Mutating a minibinder against a bacterial C-deglycosylation enzyme

The binder covers a surface of the C-deglycosylation enzyme beta subunit made mostly of loops, where aromatic and aliphatic side chains lie alongside a polar strand and the start of the chain. The binder itself is a helical protein of 74 residues. All structures and outcomes here come from computation, and none has been measured.

Target sequence: MTLEASVLRPEAVHATPEGYQIDVHLPWYRSLPLSCLEDINFRLGTDVVDRADLRVRRDGRELTLDELADLVDEQWFVQDALEVLVVKPDSLPAGQALDVELTLATRIPYIIIGPETALVQRTRVERKVVVQ

Starting binder: GYEELMTRLIYVLLKKGYSINDIDAIMYAVDHLLKEYGYVGRKDLFEMLREYSDFTDDEIEKIWKTVKDFLDSQ

Modelled complex:
């Protein structure tokens, strides 16, 4: 399995009462601060997920993407999934196939490519998964 | 230290024209092998890059020479 494919694993999508939990692994070989998650987007089947319908679950908190920007001292570890909660009332139940497209922009803060400009790694994964 | 060494390798790979996603795969393999064995063996690098990337064997050979030359110069 390529490292890009490991970002969204076959078992990554779990049904929840509000929609889904999608487990996303970091596409970089070293941990990065949560503040370095610059953007994350999903297309579930034909439906693009609204940014307002995403939360990150962390240590008993449900955080918006904007709230992650302040978390400069909290790490997204290589071995741990980021738990992304998606609100989707017409979600598919466990056992059903779902086509998922994920795009991710992660800042690598110690790789400087210009004046005050750190490199941003952009990752796209598309796969069909079975909802857990 | 180690993180600075790995950062310098990333810059070398950027100068060679590798994409950041290619560099991620290369650095994953190099980091793993250095932590596991203390050195980067050619056979081990080939096995890891065949598993974690779409590089051809010819491309892996070029990567191997780049990584080896860098590490030997440190």
């Amino acid at each position: 399995m390529t490292l890009e494919a490991s970002v969204l694993r076959p078992e990554a999508v779990h049904a929840t009462p509000e929609g889904y939990q999608i487990d996303v692994h970091l596409p970089w070989y070293r941990s990065l601060p949560l503040s370095c998650l610059e953007d994350i987007n999903f297309r579930l089947g034909t439906d693009v997920v609204d940014r307002a319908d995403l939360r990150v679950r962390r240590d008993g908190r449900e955080l918006t993407l904007d709230e992650l920007a302040d978390l400069v001292d909290e790490q997204w570890f290589v071995q741990d999934a980021l738990e992304v909660l998606v609100v989707k009332p017409d979600s598919l139940p466990a056992g059903q196939a779902l086509d998922v497209e994920l795009t991710l922009a992660t800042r690598i803060p110690y790789i400087i490519i210009g004046p005050e400009t750190a490199l941003v790694q952009r990752t796209r994964v598309e796969r069909k998964v079975v909802v857990q | 230290g180690y993180e600075e060494l790995m950062t310098r390798l990333i810059y070398v790979l950027l100068k060679k024209g590798y994409s950041i996603n290619d560099i991620d795969a290369i650095m994953y393999a190099v980091d793993h092998l250095l932590k596991e064995y203390g050195y980067v063996g050619r056979k081990d690098l080939f096995e890891m890059l065949r598993e974690y990337s779409d590089f051809t064997d010819d491309e892996i050979e070029k990567i191997w020479k780049t990584v080896k030359d860098f590490l030997d110069s440190q």

Each variant is made from the running best, initially the starting binder, and compared with it. Mutations always refer to the binder.

Binder I20 and M27, both in helix 2, rest against the target, the first on W28, I108, L119 and Q121, the second on Y29. What does I20M/M27K do?

Result: The modelled interface deteriorates sharply, leaving no reliable pose. Flexible methionine may fit the largely nonpolar patch poorly, or lysine's charge may be unwelcome beside target Y29.

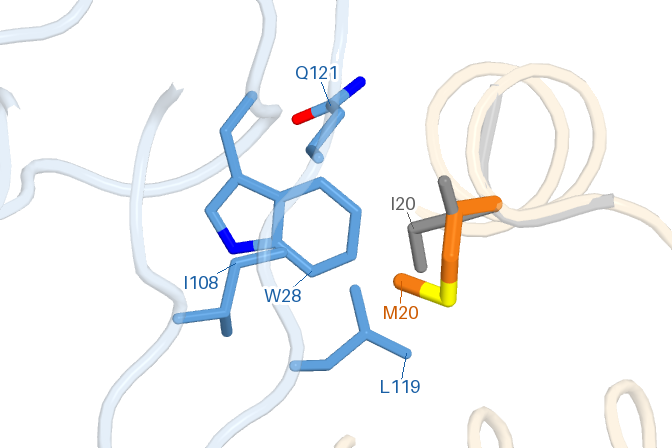
I20M overlaid on the earlier pose, with the old side chain gray, the new one orange, and target W28, I108, L119 and Q121 blue. Throughout, dashed lines are the polar contacts of just the one model drawn; the description keeps to bonds found in a majority of the models.

Binder Y52, in helix 3, lies against target L3 and shares a backbone hydrogen bond with it, while D57 and W64 in helix 4 make no lasting target contact. How does Y52K/D57E/W64Y fare?

Result: It is predicted to be tolerated, without gain, and is not kept. K52 only grazes target M1, the helix 4 positions stay out of contact, and binder I20 loses its packing against target I108. The tyrosine seems dispensable in this setting.

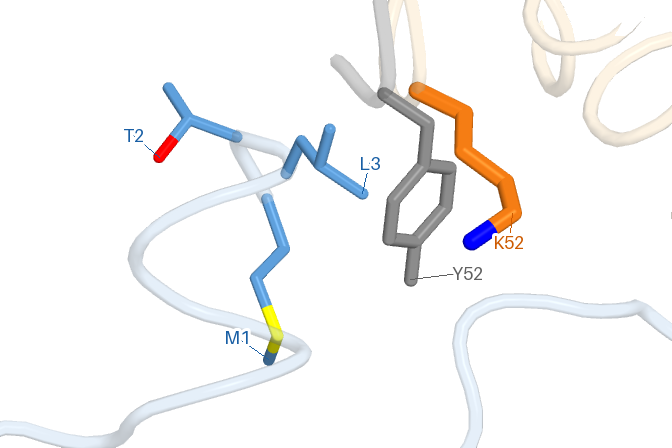
Y52K beside target M1, T2 and L3.

In helix 1, binder I10 nestles against target W28, Y29 and I111, and in helix 2, N21 hydrogen bonds to target Q121. What follows from I10E/N21H?

Result: The variant comes out far behind in the prediction and cannot be placed with confidence. Burying a carboxylate among nonpolar groups is a likely cost, though histidine may also disrupt the hydrogen bond.

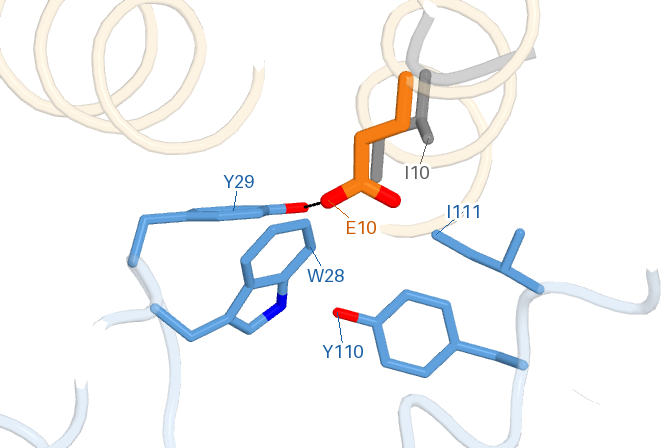
I10E among target W28, Y29, Y110 and I111.

Binder L14, in helix 1, brushes target I111 and L119, while binder I20 sits against target W28, I108, L119 and Q121. What happens with L14E/I20M?

Result: The pair is predicted to be severely damaging, and its position on the target is uncertain. Charge at the edge of a hydrophobic patch could be responsible, as could the loss of isoleucine's shape.

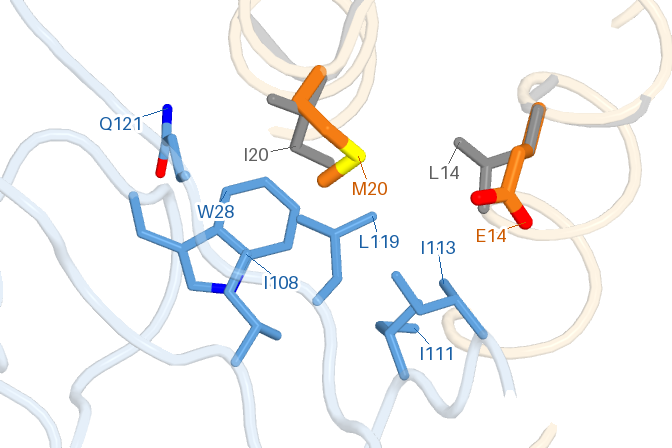
L14E/I20M overlaid on the earlier pose, near target W28, I108, I111 and L119.

Along helix 2, binder Y28 leans on target L3 and Y29, and binder D31 meets that same tyrosine. How does Y28I/D31R compare?

Result: It falls far behind in the prediction, with no dependable pose. Removing the ring may cost packing, and the new arginine might be repelled by target R30.

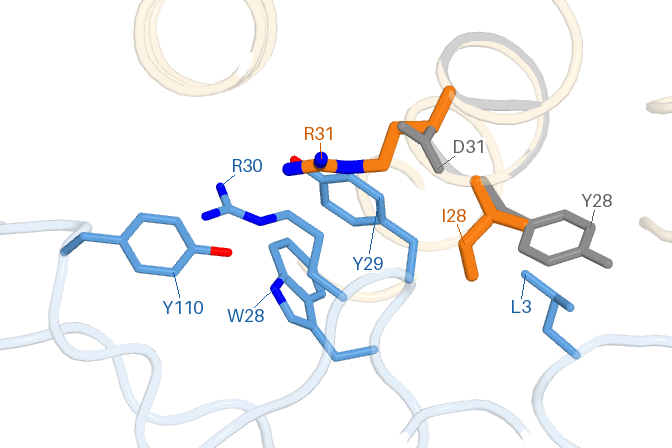
Y28I/D31R overlaid on the earlier pose, near target L3, Y29 and R30.

Binder I10 and I20 both press on target W28 and its hydrophobic neighbours. What is the effect of I10W/I20H?

Result: No convincing complex emerges, and the modelled interface deteriorates greatly. Tryptophan may be too bulky for its site, or histidine too polar for the other.

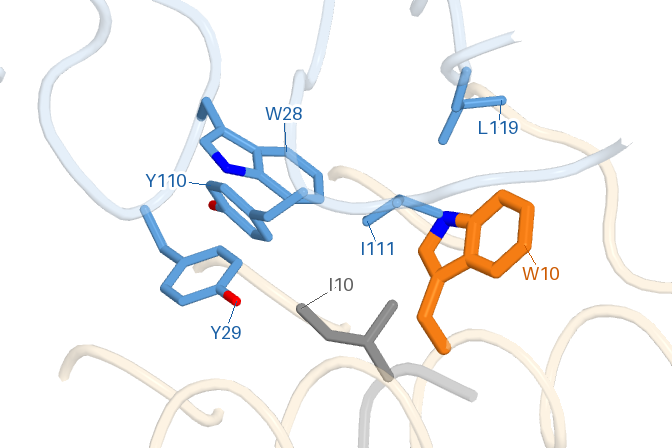
I10W among target W28, Y29, Y110, I111 and L119.

Binder A25, in helix 2, just reaches target L3, while binder Y28 lies against target L3 and Y29. Where does A25F/Y28M land?

Result: It comes out about level in the prediction and is not carried forward. F25 lightly touches target M1 and L3, and M28 skims target Y29. Close packing by a ring at position 28 appears not to be essential.

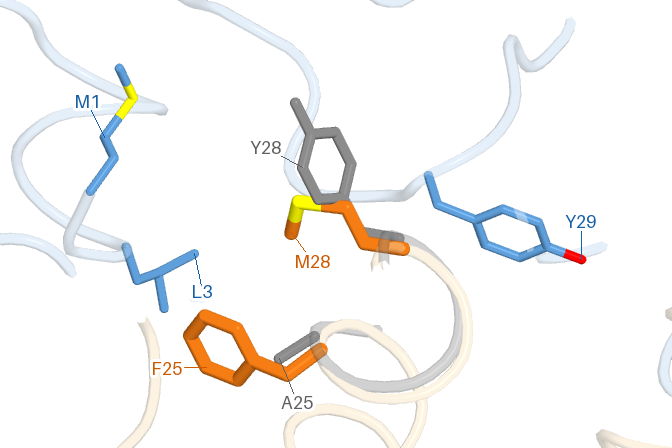
A25F/Y28M beside target M1, L3 and Y29.

In the binder's helix 2, N21 hydrogen bonds to target Q121, I23 grazes target W28, and D31 rests on target Y29. What does N21I/I23V/D31T do?

Result: The predicted damage is large, and the pose is unresolved. Isoleucine's side chain cannot make asparagine's hydrogen bond, a plausible cause, although the other mutations may contribute.

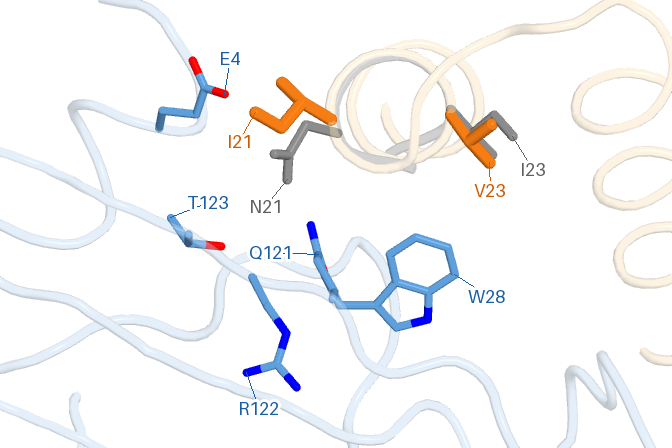
N21I/I23V overlaid on the earlier pose, near target E4, W28, Q121 and R122.

Binder E3, in helix 1, forms a salt bridge with target R30, and binder I10 contacts target W28, Y29 and I111. How does E3R/I10A fare?

Result: The modelled interface deteriorates markedly, with no trustworthy placement. Arginine would face a like charge and alanine would leave nonpolar surface uncovered, so either could explain the loss.

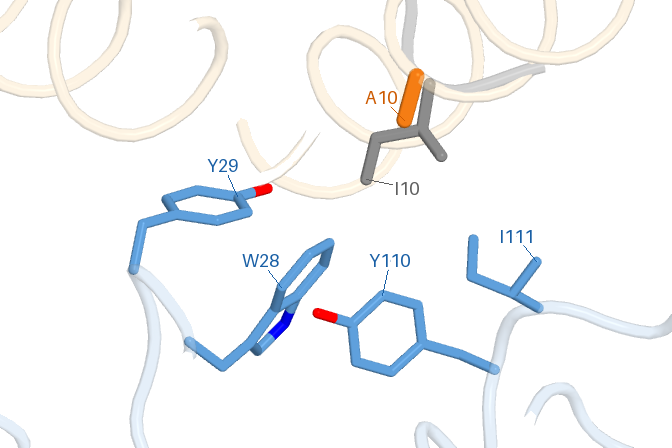
I10A overlaid on the earlier pose, near target W28, Y29, Y110 and I111.

Besides sharing target W28, binder I10 reaches target Y29 and I111, and binder I20 reaches target I108, L119 and Q121. What comes of I10M/I20Y?

Result: The variant trails by a wide margin in the prediction and has no settled pose. Both replacements offer nonpolar surface, which suggests that shape also matters at one or both sites.

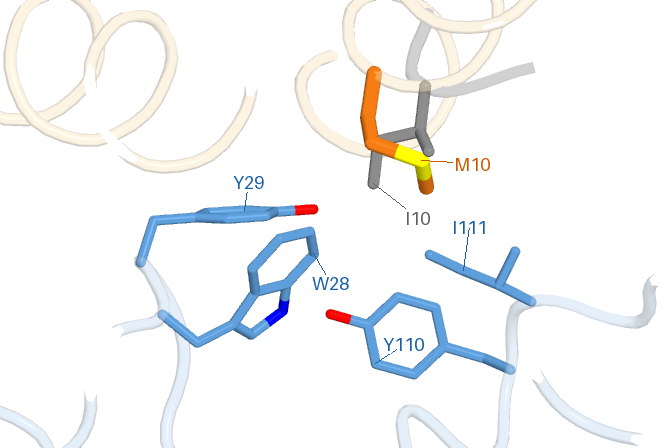
I10M among target W28, Y29, Y110 and I111.

Binder M27 and Y28 both lie against target Y29, and Y28 also meets target L3. What does M27W/Y28M change?

Result: It is predicted to be highly damaging, and its contacts cannot be read reliably. Since Y28M is tolerated alongside A25F, suspicion falls on the bulky tryptophan, which may crowd target Y29.

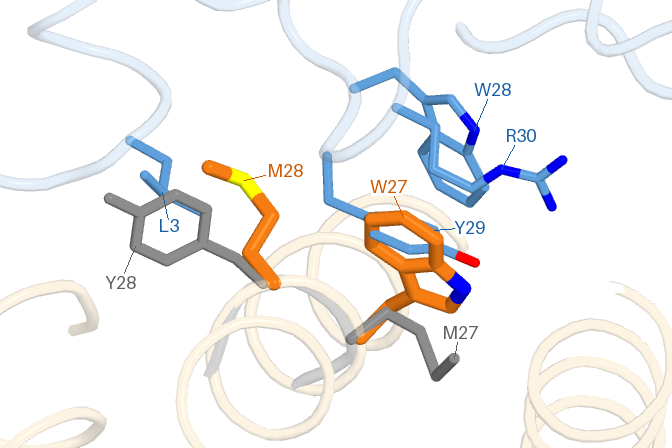
M27W/Y28M overlaid on the earlier pose, near target L3, W28, Y29 and R30.

Binder E3 pairs with target R30, binder Y18 sits in a loop without steady target contact, and binder A25 brushes target L3. How does E3D/Y18F/A25S compare?

Result: It comes out ahead in the prediction and becomes the running best, with all three mutations carried forward. The shorter D3 keeps the salt bridge to target R30, while F18 and S25 make no lasting target contact. The contacts do not explain the gain.

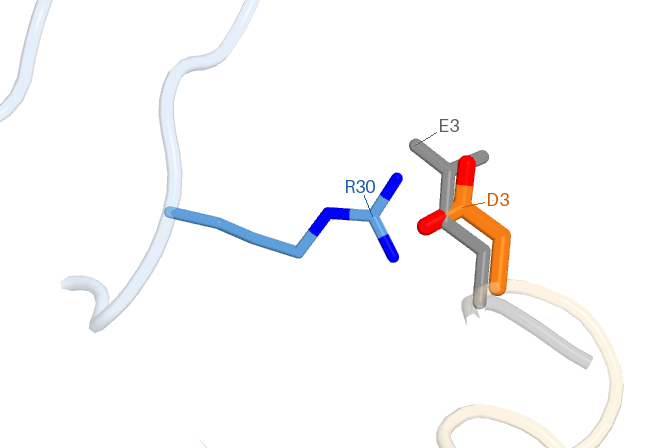
E3D beside target R30.

In the running best, I10 contacts target W28, Y29 and I111, L14 now rests on target L119, and D31 meets target Y29. What happens with I10L/L14F/D31L?

Result: The modelled interface deteriorates steeply. L10 retains target W28 and I111 but loses Y29, F14 has no steady contact, and L31 stays against target Y29. Binder Y11 gains a hydrogen bond to the backbone of target Y110 but stops packing against target I111, and binder I20 loses target I108. Even hydrophobic replacements seem able to disturb the fit across this patch.

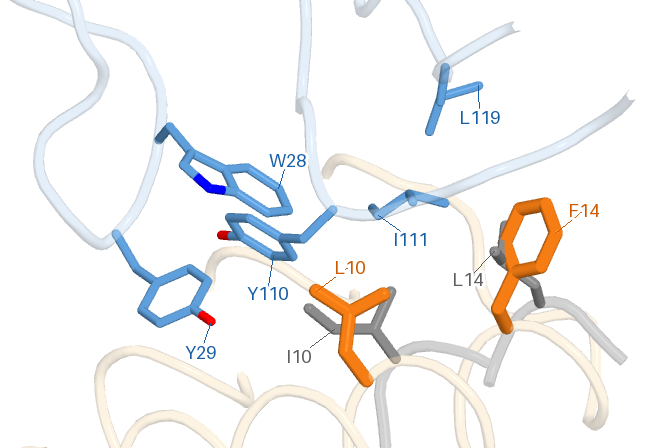
I10L/L14F among target W28, Y29, Y110, I111 and L119.

Binder D3 pairs with target R30, binder I10 lies against target W28, Y29 and I111, and binder N21 hydrogen bonds to target Q121. What follows from D3Q/I10R/N21T?

Result: The prediction puts it far behind, without a credible pose. Likely costs include losing the salt bridge, placing charge in a nonpolar site, and shortening the side chain that reaches target Q121.

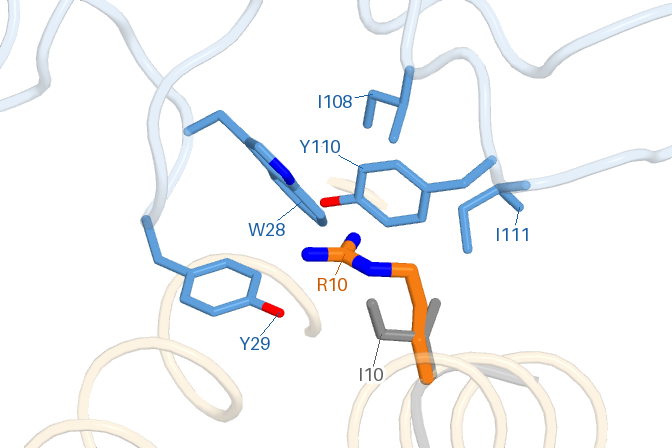
I10R overlaid on the earlier pose, near target W28, Y29, I108 and I111.

Binder S19, in a loop, has no steady target contact, whereas D24 in helix 2 rests on target W28 and hydrogen bonds to the backbone of target Y29. What does S19E/D24M do?

Result: The modelled interface improves greatly, and both mutations join the running best. M24 gives up the hydrogen bond but fits against target L3, E4, P27 and W28, while E19 makes no lasting contact. Binder N21 adds a hydrogen bond to the backbone of target R122, and binder Y52 regains the contacts with target L3 seen in the starting design. Methionine probably suits this mostly nonpolar recess better than a charged aspartate, though its effect cannot be separated from that of S19E.

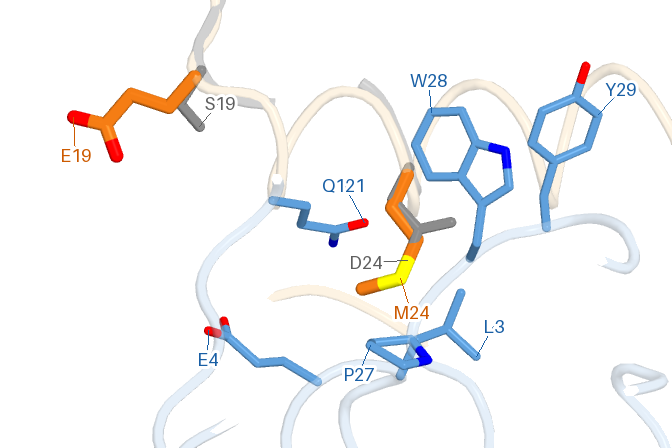
S19E/D24M with target L3, E4, P27, W28, Y29 and Q121.

Binder M6, in helix 1, grazes target Y29, and binder Y52 holds target L3 through packing and a backbone hydrogen bond. How does M6R/Y52T fare?

Result: It is predicted to be damaging and is not kept. R6 still only skims target Y29, and T52 keeps the hydrogen bond but loses the packing. That loss may matter here, but Y52K is tolerated in an earlier setting, so the new charge at position 6 could also be responsible.

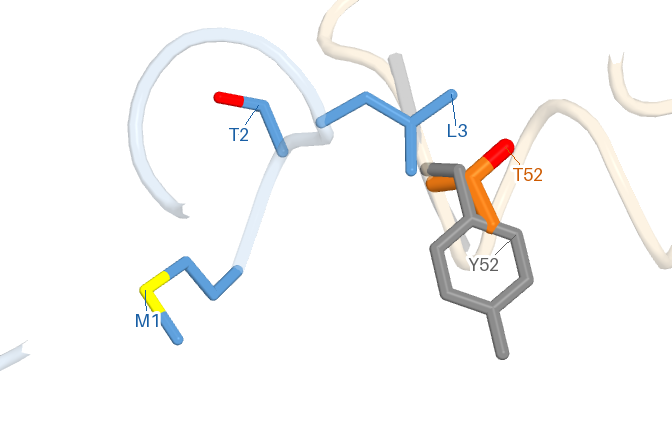
Y52T beside target M1, T2 and L3.

The overall best is E3D/Y18F/S19E/D24M/A25S, which comes out far ahead of the starting binder in the prediction and has a confidently modelled interface.

Final binder: GYDELMTRLIYVLLKKGFEINDIMSIMYAVDHLLKEYGYVGRKDLFEMLREYSDFTDDEIEKIWKTVKDFLDSQ

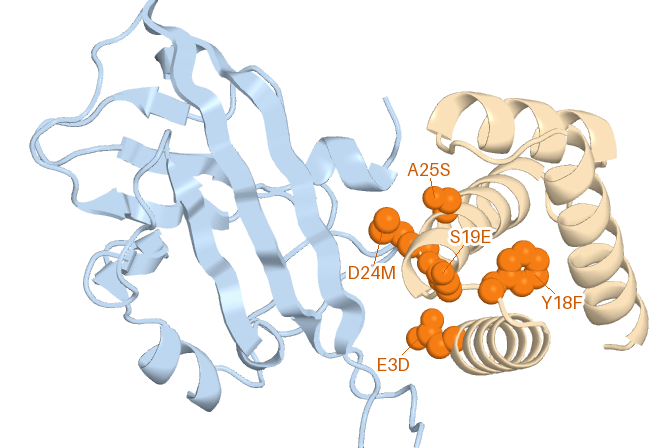
The final complex, with the target pale blue, the binder pale orange, and side chains that differ from the start as orange spheres.

The predictions favor a closely fitted hydrophobic face over target W28 and Y29. On the binder, that means isoleucine at 10 and 20, leucine at 14 against target L119, methionine at 27 against target Y29, and methionine at 24 reaching target L3, E4, P27 and W28. Around this core, the favored design has an acidic residue at 3 for target R30 and asparagine at 21 for target Q121 and the R122 backbone. Binder Y11, never mutated, lies against target I111 and hydrogen bonds to the I112 backbone, while binder D31 rests on target Y29. Binder Y28 and Y52 cover target L3, though each can be replaced in some settings.

The predictions disfavor charge at binder positions 10, 14 and 27, arginine at 3 or 31, extra bulk at 27, and replacement of I10, I20 or N21, even when one hydrophobic residue stands in for another. Because every variant combines mutations, these preferences for single positions remain inferences.